# Fitting a nanobody to FlhC

A phenylalanine, its ring suited to greasy partners, sits on one of the helices that form this binding site, alongside short strands and cysteine-bearing loops. The target is FlhC, a flagellar transcriptional regulator from Trinickia, and the binder is a nanobody.

Target sequence: MKPSAANAAKKSVAEDAQQVLRAIELIELGARMQVLETELTLPRERMIRLYHELKGKAPPRGLLPSSADWYMTWLANIHSSLFYNAYLFMRHDAGETHLDALTKAYRVYVEHCRTAGAERLLDLTRAWTLVRFFGADIVQMAPCSRCRGKFVAYKYDLCDGMVCGACCPPPRAGKTSKAAAARAAETPEIA

Starting nanobody: QVQLVESGGGLVQAGGSLRLACIASGRNVFLMSTAWFRQAPGKEREFVAAILFFINVTYYGESVKGRFTISRDNAKNTVYLQMNRLKPEDTAVYFCAARHFTIDYVDKPEQYGFWGQGTQVTVSS

In silico complex, binder last:
């Protein structure tokens, strides 16, 4: 067995156990392997075994979101704005670490969707990727000109006159389409 | 569009209690953070209390801390302000205010886009 140089260093039993517990939590929340590999120091093969133990199947394959465009679509923007405001609260007001803030904010988001009867559009991997887009200065929180609430926008958008998705439904939903109006009435916007 | 309606104001003797309600109607009202402000004649608007969106974290102005309690009933889309041990200095028009998502700068009136019409609270000695 040839562990990496970092894995061959002295290991704390307590630190290793904490990493395993964190991996369990992330897997149960639906994290993809890329999240685990980025956030944890456990060997990849150990994380794959743990995934099999917990889910009974191989970790899902798939690409991470590569652009911020999805987060700008109407319902995704509402869900992303809700999640990220909760994340900011956990990071700054509650003083949580990045990973604790991520998981706590995501749990709050999921519970709100459940309580509101809304479909969860944001999976954990998308929530995690959004935090990375903020860290890379690709997106910002912009003030809504109607409600003054802060929502997810591109970093270099001009903020004057911007309206959040909660205040401004898509043009077709507000104008004519019976199907668009039915979707808006049947699917609560996160609430 | 979102509408906020305050109720529960009135005349009360010093030391008494009142409960204000802010009832929200419209789209996506479950996404709102809500605050109470008050304004006495000839004075600037003063922050009273706020409750954060879906997290039951509350903030209070220093002059009301320990006497007032803000709470939320999500089933009724209503935010309450319980005002105990009222003083003549609490006499003011009380306004509820709201915005979507947002949790920072809770005490700044310019950070809120939705406002109610206000309800008068008068505390007599």
């Amino acid at each position: 067995m040839k562990p990496s140089a970092a894995n061959a260093a002295k290991k704390s039993v307590a630190e290793d156990a904490q990493q395993v517990l964190r991996a369990i939590e992330l897997i149960e929340l639906g994290a993809r392997m890329q999240v685990l590999e980025t956030e944890l120091t456990l060997p990849r093969e150990r994380m794959i075994r743990l995934y099999h133990e917990l889910k009974g199947k191989a970790p899902p394959r798939g690409l991470l979101p590569s652009s911020a465009d999805w987060y700008m679509t109407w319902l995704a923007n509402i869900h992303s704005s809700l999640f990220y405001n909760a994340y900011l609260f956990m990071r700054h007001d509650a003083g949580e670490t990045h990973l604790d803030a991520l998981t706590k904010a995501y749990r709050v988001y999921v519970e709100h969707c459940r309580t509101a009867g809304a479909e969860r559009l944001l999976d954990l991997t998308r929530a995690w990727t959004l935090v990375r887009f903020f860290g890379a200065d690709i997106v910002q929180m912009a003030p809504c000109s109607r409600c003054r609430g802060k929502f997810v926008a591109y970093k270099y958008d001009l903020c004057d006159g911007m309206v959040c998705g909660a205040c401004c439904p898509p043009p077709r939903a507000g104008k004519t389409s019976k199907a668009a109006a039915a979707r808006a009435a049947e699917t609560p916007e996160i609430a | 569009q979102v509408q906020l309606v305050e109720s529960g104001g009135g005349l009360v003797q010093a030391g008494g209690s009142l409960r204000l309600a802010c009832i929200a109607s419209g789209r996506n009202v479950f996404l709102m953070s809500t605050a109470w402000f008050r304004q006495a004649p000839g004075k600037e608007r003063e922050f009273v209390a706020a409750i954060l969106f879906f997290i039951n974290v509350t903030y209070y102005g220093e002059s009301v801390k320990g006497r007032f309690t803000i709470s939320r009933d999500n089933a009724k889309n209503t935010v309450y302000l319980q005002m105990n041990r009222l003083k003549p200095e609490d006499t003011a028009v009380y306004f509820c205010a709201a915005r979507h998502f947002t949790i920072d700068y809770v005490d700044k009136p310019e950070q809120y886009g939705f406002w109610g019409q206000g309800t008068q609270v008068t505390v007599s000695s």

That phenylalanine is the target's F89. Numbering runs sequentially along each chain and follows no antibody scheme. Every structure and binding outcome here is computed, not measured. Each candidate changes the best design so far and is compared with it.

## 1. Positions 53, 103 and 111

The first candidate changes F to S at position 53 in CDR2, and I to V at position 103 and Q to E at position 111 in CDR3. It is predicted to bind more tightly, and all three changes carry forward.

Binder E111 turns a hydrogen bond with target K150 into a salt bridge, a plausible gain. V103 keeps target F89 and adds N85. Against this, S53 gives up the old ring's contacts with target L82 and H112, and CDR1 lets go of target E189 and I190.

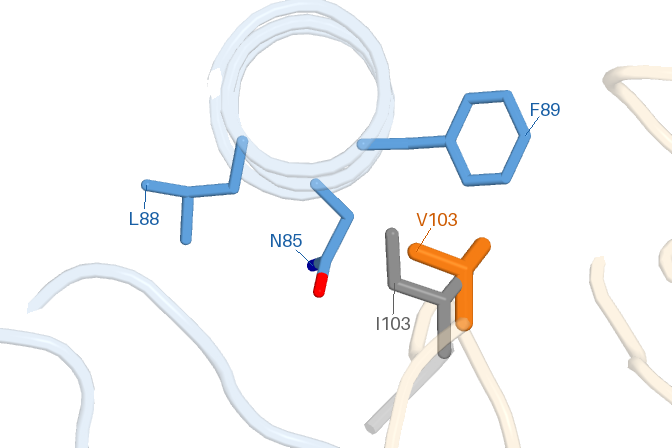
I to V at position 103 near target N85, L88 and F89, with the old side chain gray, the new one orange and target residues blue. The close-ups each come from a single predicted structure, whose polar contacts are dashed; the description keeps to bonds found in a majority of the models.

## 2. Positions 28, 99 and 102

With N to I at position 28 in CDR1, and R to H at position 99 and T to D at position 102 in CDR3, computed binding goes down sharply.

Binder I28 still touches target A166, but its side chain cannot hydrogen-bond to that backbone. H99 rests against target C147, while D102 meets N85 and bonds to the K150 backbone. Binder E111 loses its salt bridge to K150 as D104 forms one, and V103 leaves target F89. The added acid may unsettle CDR3.

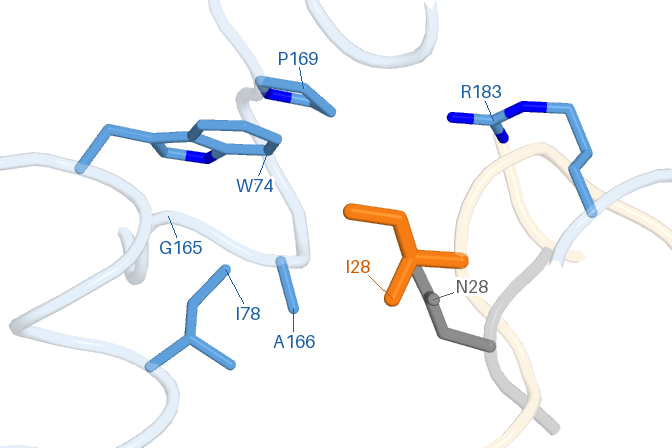
N to I at position 28, with target I78, G165 and A166.

## 3. Positions 99 and 110

Changing R to W at position 99 and E to D at position 110, both in CDR3, is predicted to weaken binding greatly.

Binder R99 only grazes target C147 and G149, as E110 does R148. The candidate cannot be placed reliably on the target, so its contacts are unknown. These residues may matter more for shaping CDR3 than for touching FlhC.

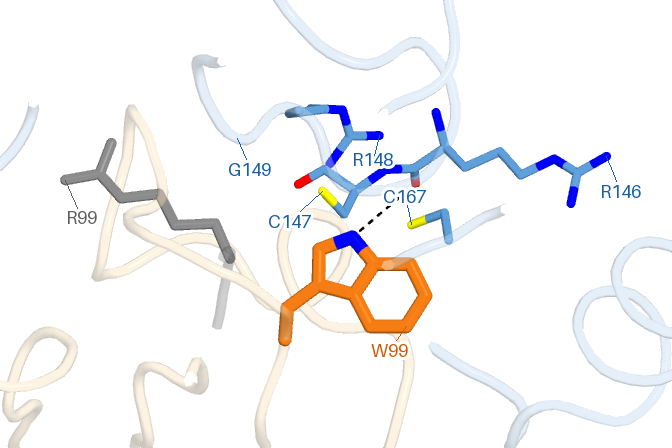
R to W at position 99, with target C147, R148 and G149.

## 4. Positions 59, 101 and 114

This candidate takes Y to L at position 59 in CDR2, plus F to S at position 101 and F to L at position 114 in CDR3. It is predicted to bind far more weakly.

Binder F101 nestles among target I78, S81, L82, C164 and A166, whereas S101 offers only a backbone hydrogen bond to N85. L59 loses the hydrogen bond to target D93, and L114 keeps C147 but drops C167. Emptying the ring's largely greasy pocket is a likely cost, though it is not tested alone.

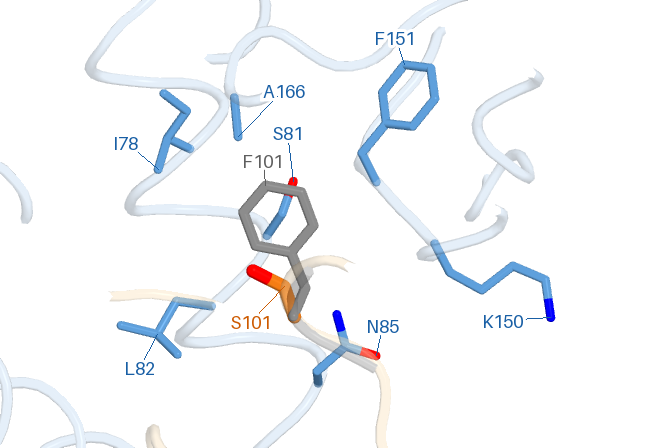
F to S at position 101, with target I78, S81, L82, N85 and A166.

## 5. Positions 55, 99 and 103

Computed binding goes down steeply after I to M at position 55 in CDR2, R to F at position 99 and V to T at position 103.

Beforehand, binder I55 lies against target A86 and F89, and V103 against N85 and F89. No dependable arrangement emerges afterwards. Threonine brings a hydroxyl to a greasy contact, and position 99 again trades its charge for a ring, so either could contribute.

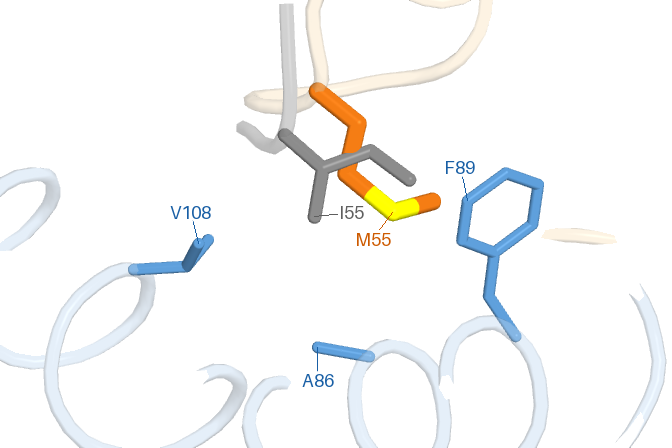
I to M at position 55, with target A86, F89 and V108.

## 6. Positions 28 and 113

Here N to H at position 28 accompanies G to F at position 113 in CDR3. The pair is predicted to weaken binding severely.

Binder N28 normally hydrogen-bonds to the target A166 backbone, and G113 pairs backbone to backbone with C147. The new complex is too uncertain to read, but such a close approach may leave no room for a side chain at 113.

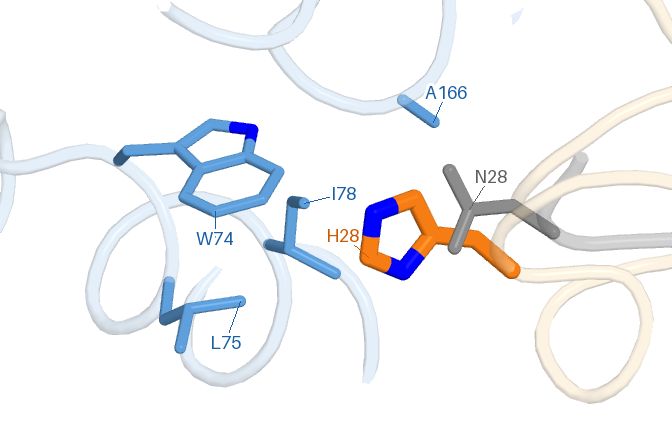
N to H at position 28, with target W74, L75, I78 and A166.

## 7. Positions 57 and 101

A candidate with V to I at position 57 in CDR2 and F to G at position 101 is predicted to bind much more weakly.

Binder V57 touches target F89, and isoleucine is only a little larger. Glycine removes the whole ring from the pocket around target I78 and L82. No trustworthy fit is found, but that missing ring is the likelier cause.

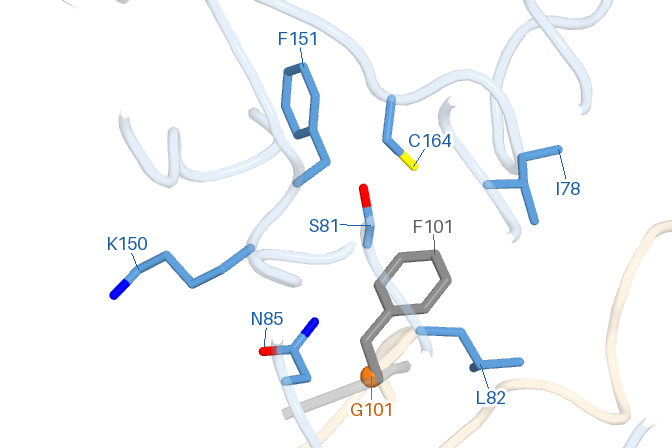
F to G at position 101, with target I78, S81, L82, F151 and C164.

## 8. Positions 55 and 113

When I to T at position 55 joins G to A at position 113, computed binding goes down a long way.

The binder's placement becomes uncertain, so the fate of I55's contacts with target A86 and F89 is unknown. Even a methyl group at 113 may obstruct the backbone bond to target C147, although the change at 55 could share the blame.

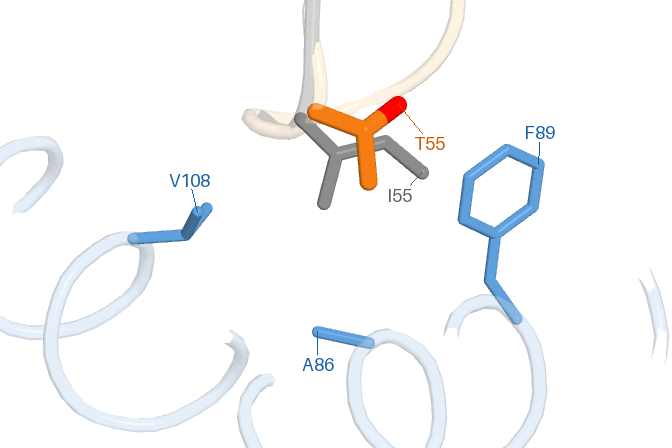
I to T at position 55, with target A86, F89 and V108.

## 9. Positions 28 and 59

Next come N to P at position 28 and Y to F at position 59. The nanobody is predicted to bind far more weakly.

Binder P28 leaves target A166 for T187, while R27 takes up hydrogen bonds to the backbone of target A166 and C167. F59 lacks the hydroxyl that reaches target D93 and merely brushes F89. That lost bond and a shifted CDR1 are both plausible costs.

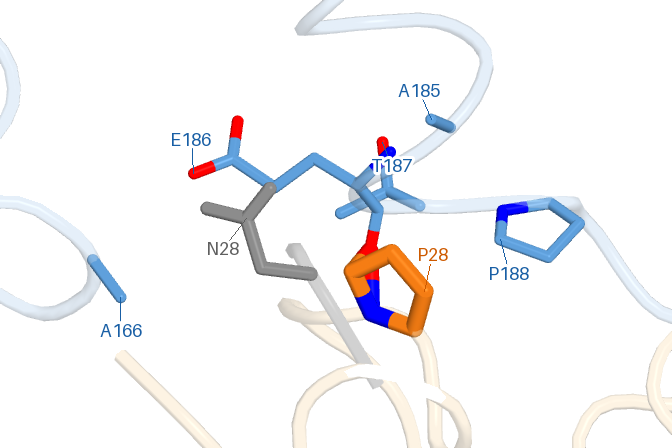
N to P at position 28, with target A166, E186, T187 and P188.

## 10. Positions 53 and 102

Changing S to W at position 53 and T to G at position 102 is predicted to strengthen binding. This becomes the best design so far.

Where serine makes no lasting contact, binder W53 spreads across target L82, A86, V108 and H112, a mostly nonpolar patch suited to a broad ring. Binder F54 moves from L82 and H112 toward target F89, and I55 leaves A86. G102 gives up threonine's hold on target K150 and just skims N85. Tryptophan probably supplies the gain, though glycine's flexibility may help.

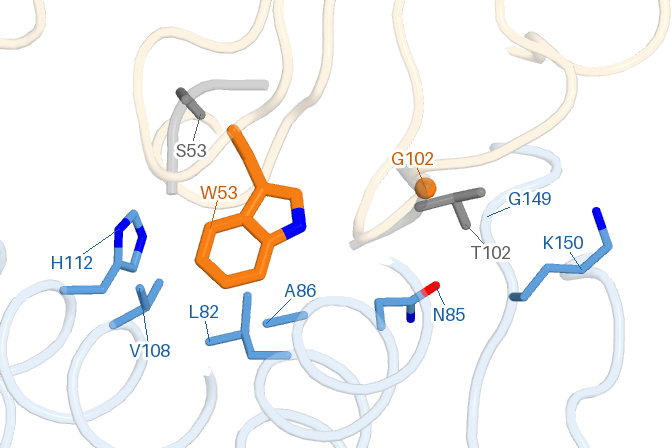
S to W at position 53 and T to G at position 102, with target L82, A86, V108, H112 and K150.

## 11. Positions 57 and 107

With V to T at position 57 and D to R at position 107 in CDR3, computed binding is essentially unchanged, and neither change is kept.

Binder T57, shaped much like valine, still touches target F89. Position 107 stays clear of the target with either charge. New bonds from binder N28 to target A191 and from binder D104 to target K150 bring no evident benefit.

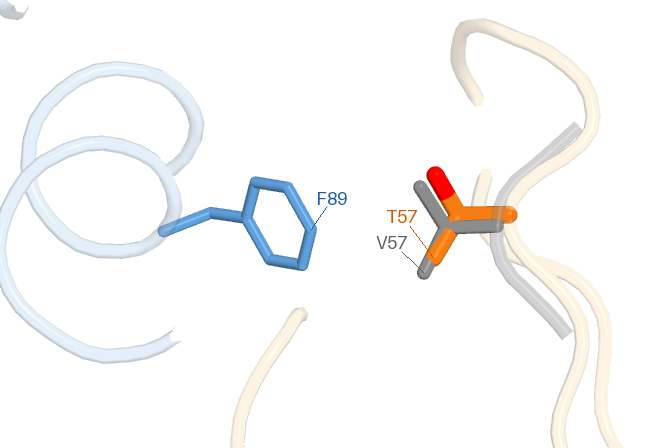
V to T at position 57, beside target F89.

## 12. Positions 53 and 54

This CDR2 candidate has W to F at position 53 and F to L at position 54. It is predicted to bind more weakly.

Binder F53 reaches only target L82 and N85. L54 keeps V108 and picks up L82 and H112, but abandons A86 and F89. CDR1 also shifts, and binder F30 loses its backbone hydrogen bond to target H112. The smaller pair seems to cover the helices less well.

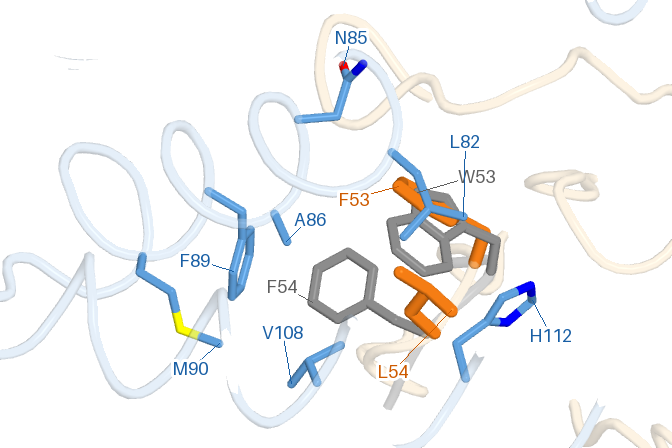
W to F at position 53 and F to L at position 54, with target L82, A86, F89, V108 and H112.

## 13. Positions 26, 55 and 112

Together, G to S at position 26 in CDR1, I to T at position 55 and Y to D at position 112 in CDR3 are predicted to weaken binding greatly.

Binder G26 has no regular target partner, I55 by now only skims target F89 and V108, and Y112 grazes C147 and R148. The candidate has no reliable placement, and such light contacts do not explain the loss.

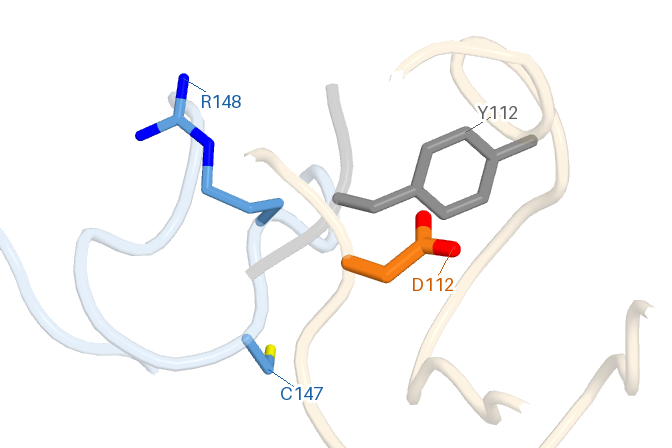
Y to D at position 112, with target C147 and R148.

## 14. Positions 28 and 55

After N to T at position 28 and I to G at position 55, computed binding goes up. Both changes join the best design so far.

Binder T28 stays against target A166 without the hydrogen bond, so that bond appears dispensable. G55 makes no lasting contact. Binder H100 gains target C167, while F101 loses N85 and V103 loses F89. These contacts do not account for the gain, though glycine may let CDR2 turn more comfortably.

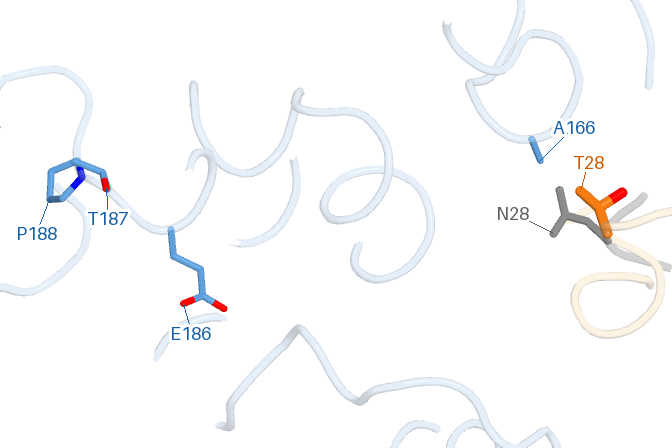
N to T at position 28, with target A166, T187 and P188.

## 15. Positions 52 and 112

With L to Y at position 52 in CDR2 and Y to F at position 112, the nanobody is predicted to bind more weakly.

Binder Y52 touches target F89 as leucine does, and F112 still grazes C147 and R148. Binder R99 settles against target C147 and G149, but W53 loses V108. The bulkier residue at 52 may nudge its neighbor out of place.

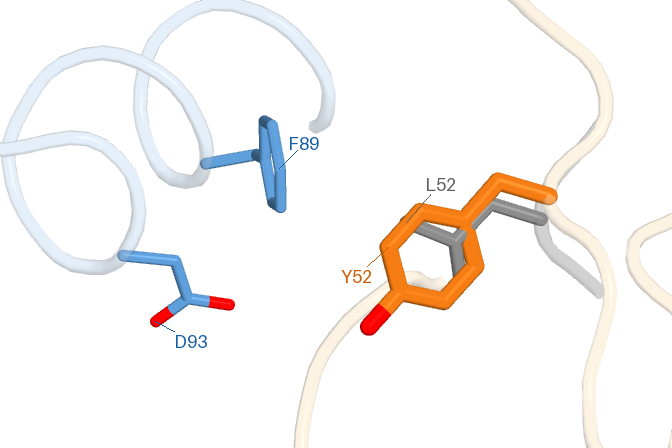
L to Y at position 52, with target F89 and D93.

## What the predictions favor

Candidate 14 is the overall best, predicted to bind far more tightly than the start, with a confidently modelled interface. It carries T28, W53, G55, G102, V103 and E111.

Final nanobody: QVQLVESGGGLVQAGGSLRLACIASGRTVFLMSTAWFRQAPGKEREFVAAILWFGNVTYYGESVKGRFTISRDNAKNTVYLQMNRLKPEDTAVYFCAARHFGVDYVDKPEEYGFWGQGTQVTVSS

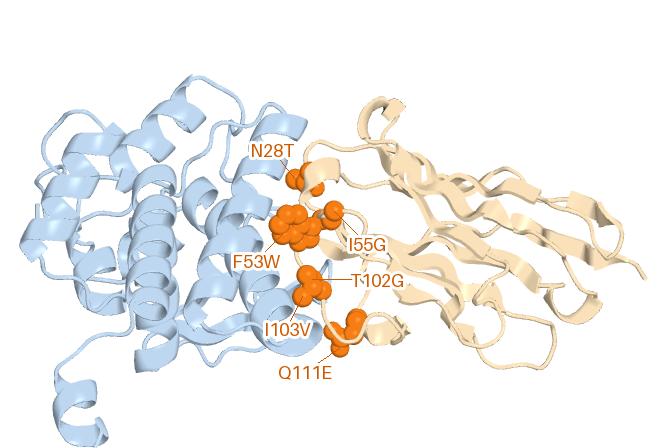
The whole final complex, with the target pale blue, the binder pale orange and side chains that differ from the start as orange spheres.

Because changes come in groups, each preference is an inference. On the target's helices, the predictions favor large aromatic side chains: binder W53 over L82, A86, V108 and H112, F54 beside it, and F101 among I78, S81, L82, F151 and C164. Target F89 suits binder F54 together with the modest side chains of L52 and V57.

The favored polar links are binder Y59 to target D93, an acid at binder 111 facing target K150, and the backbone of binder G113 paired with target C147, which binder H100 and F114 also touch. Threonine at binder 28 and glycine at 55 and 102 fit this arrangement.

The predictions argue against shrinking binder 101, adding a side chain at 113, removing the hydroxyl at 59, putting a ring in place of R99 or placing an acid at 102. Every candidate with one of those changes is predicted to bind far more weakly.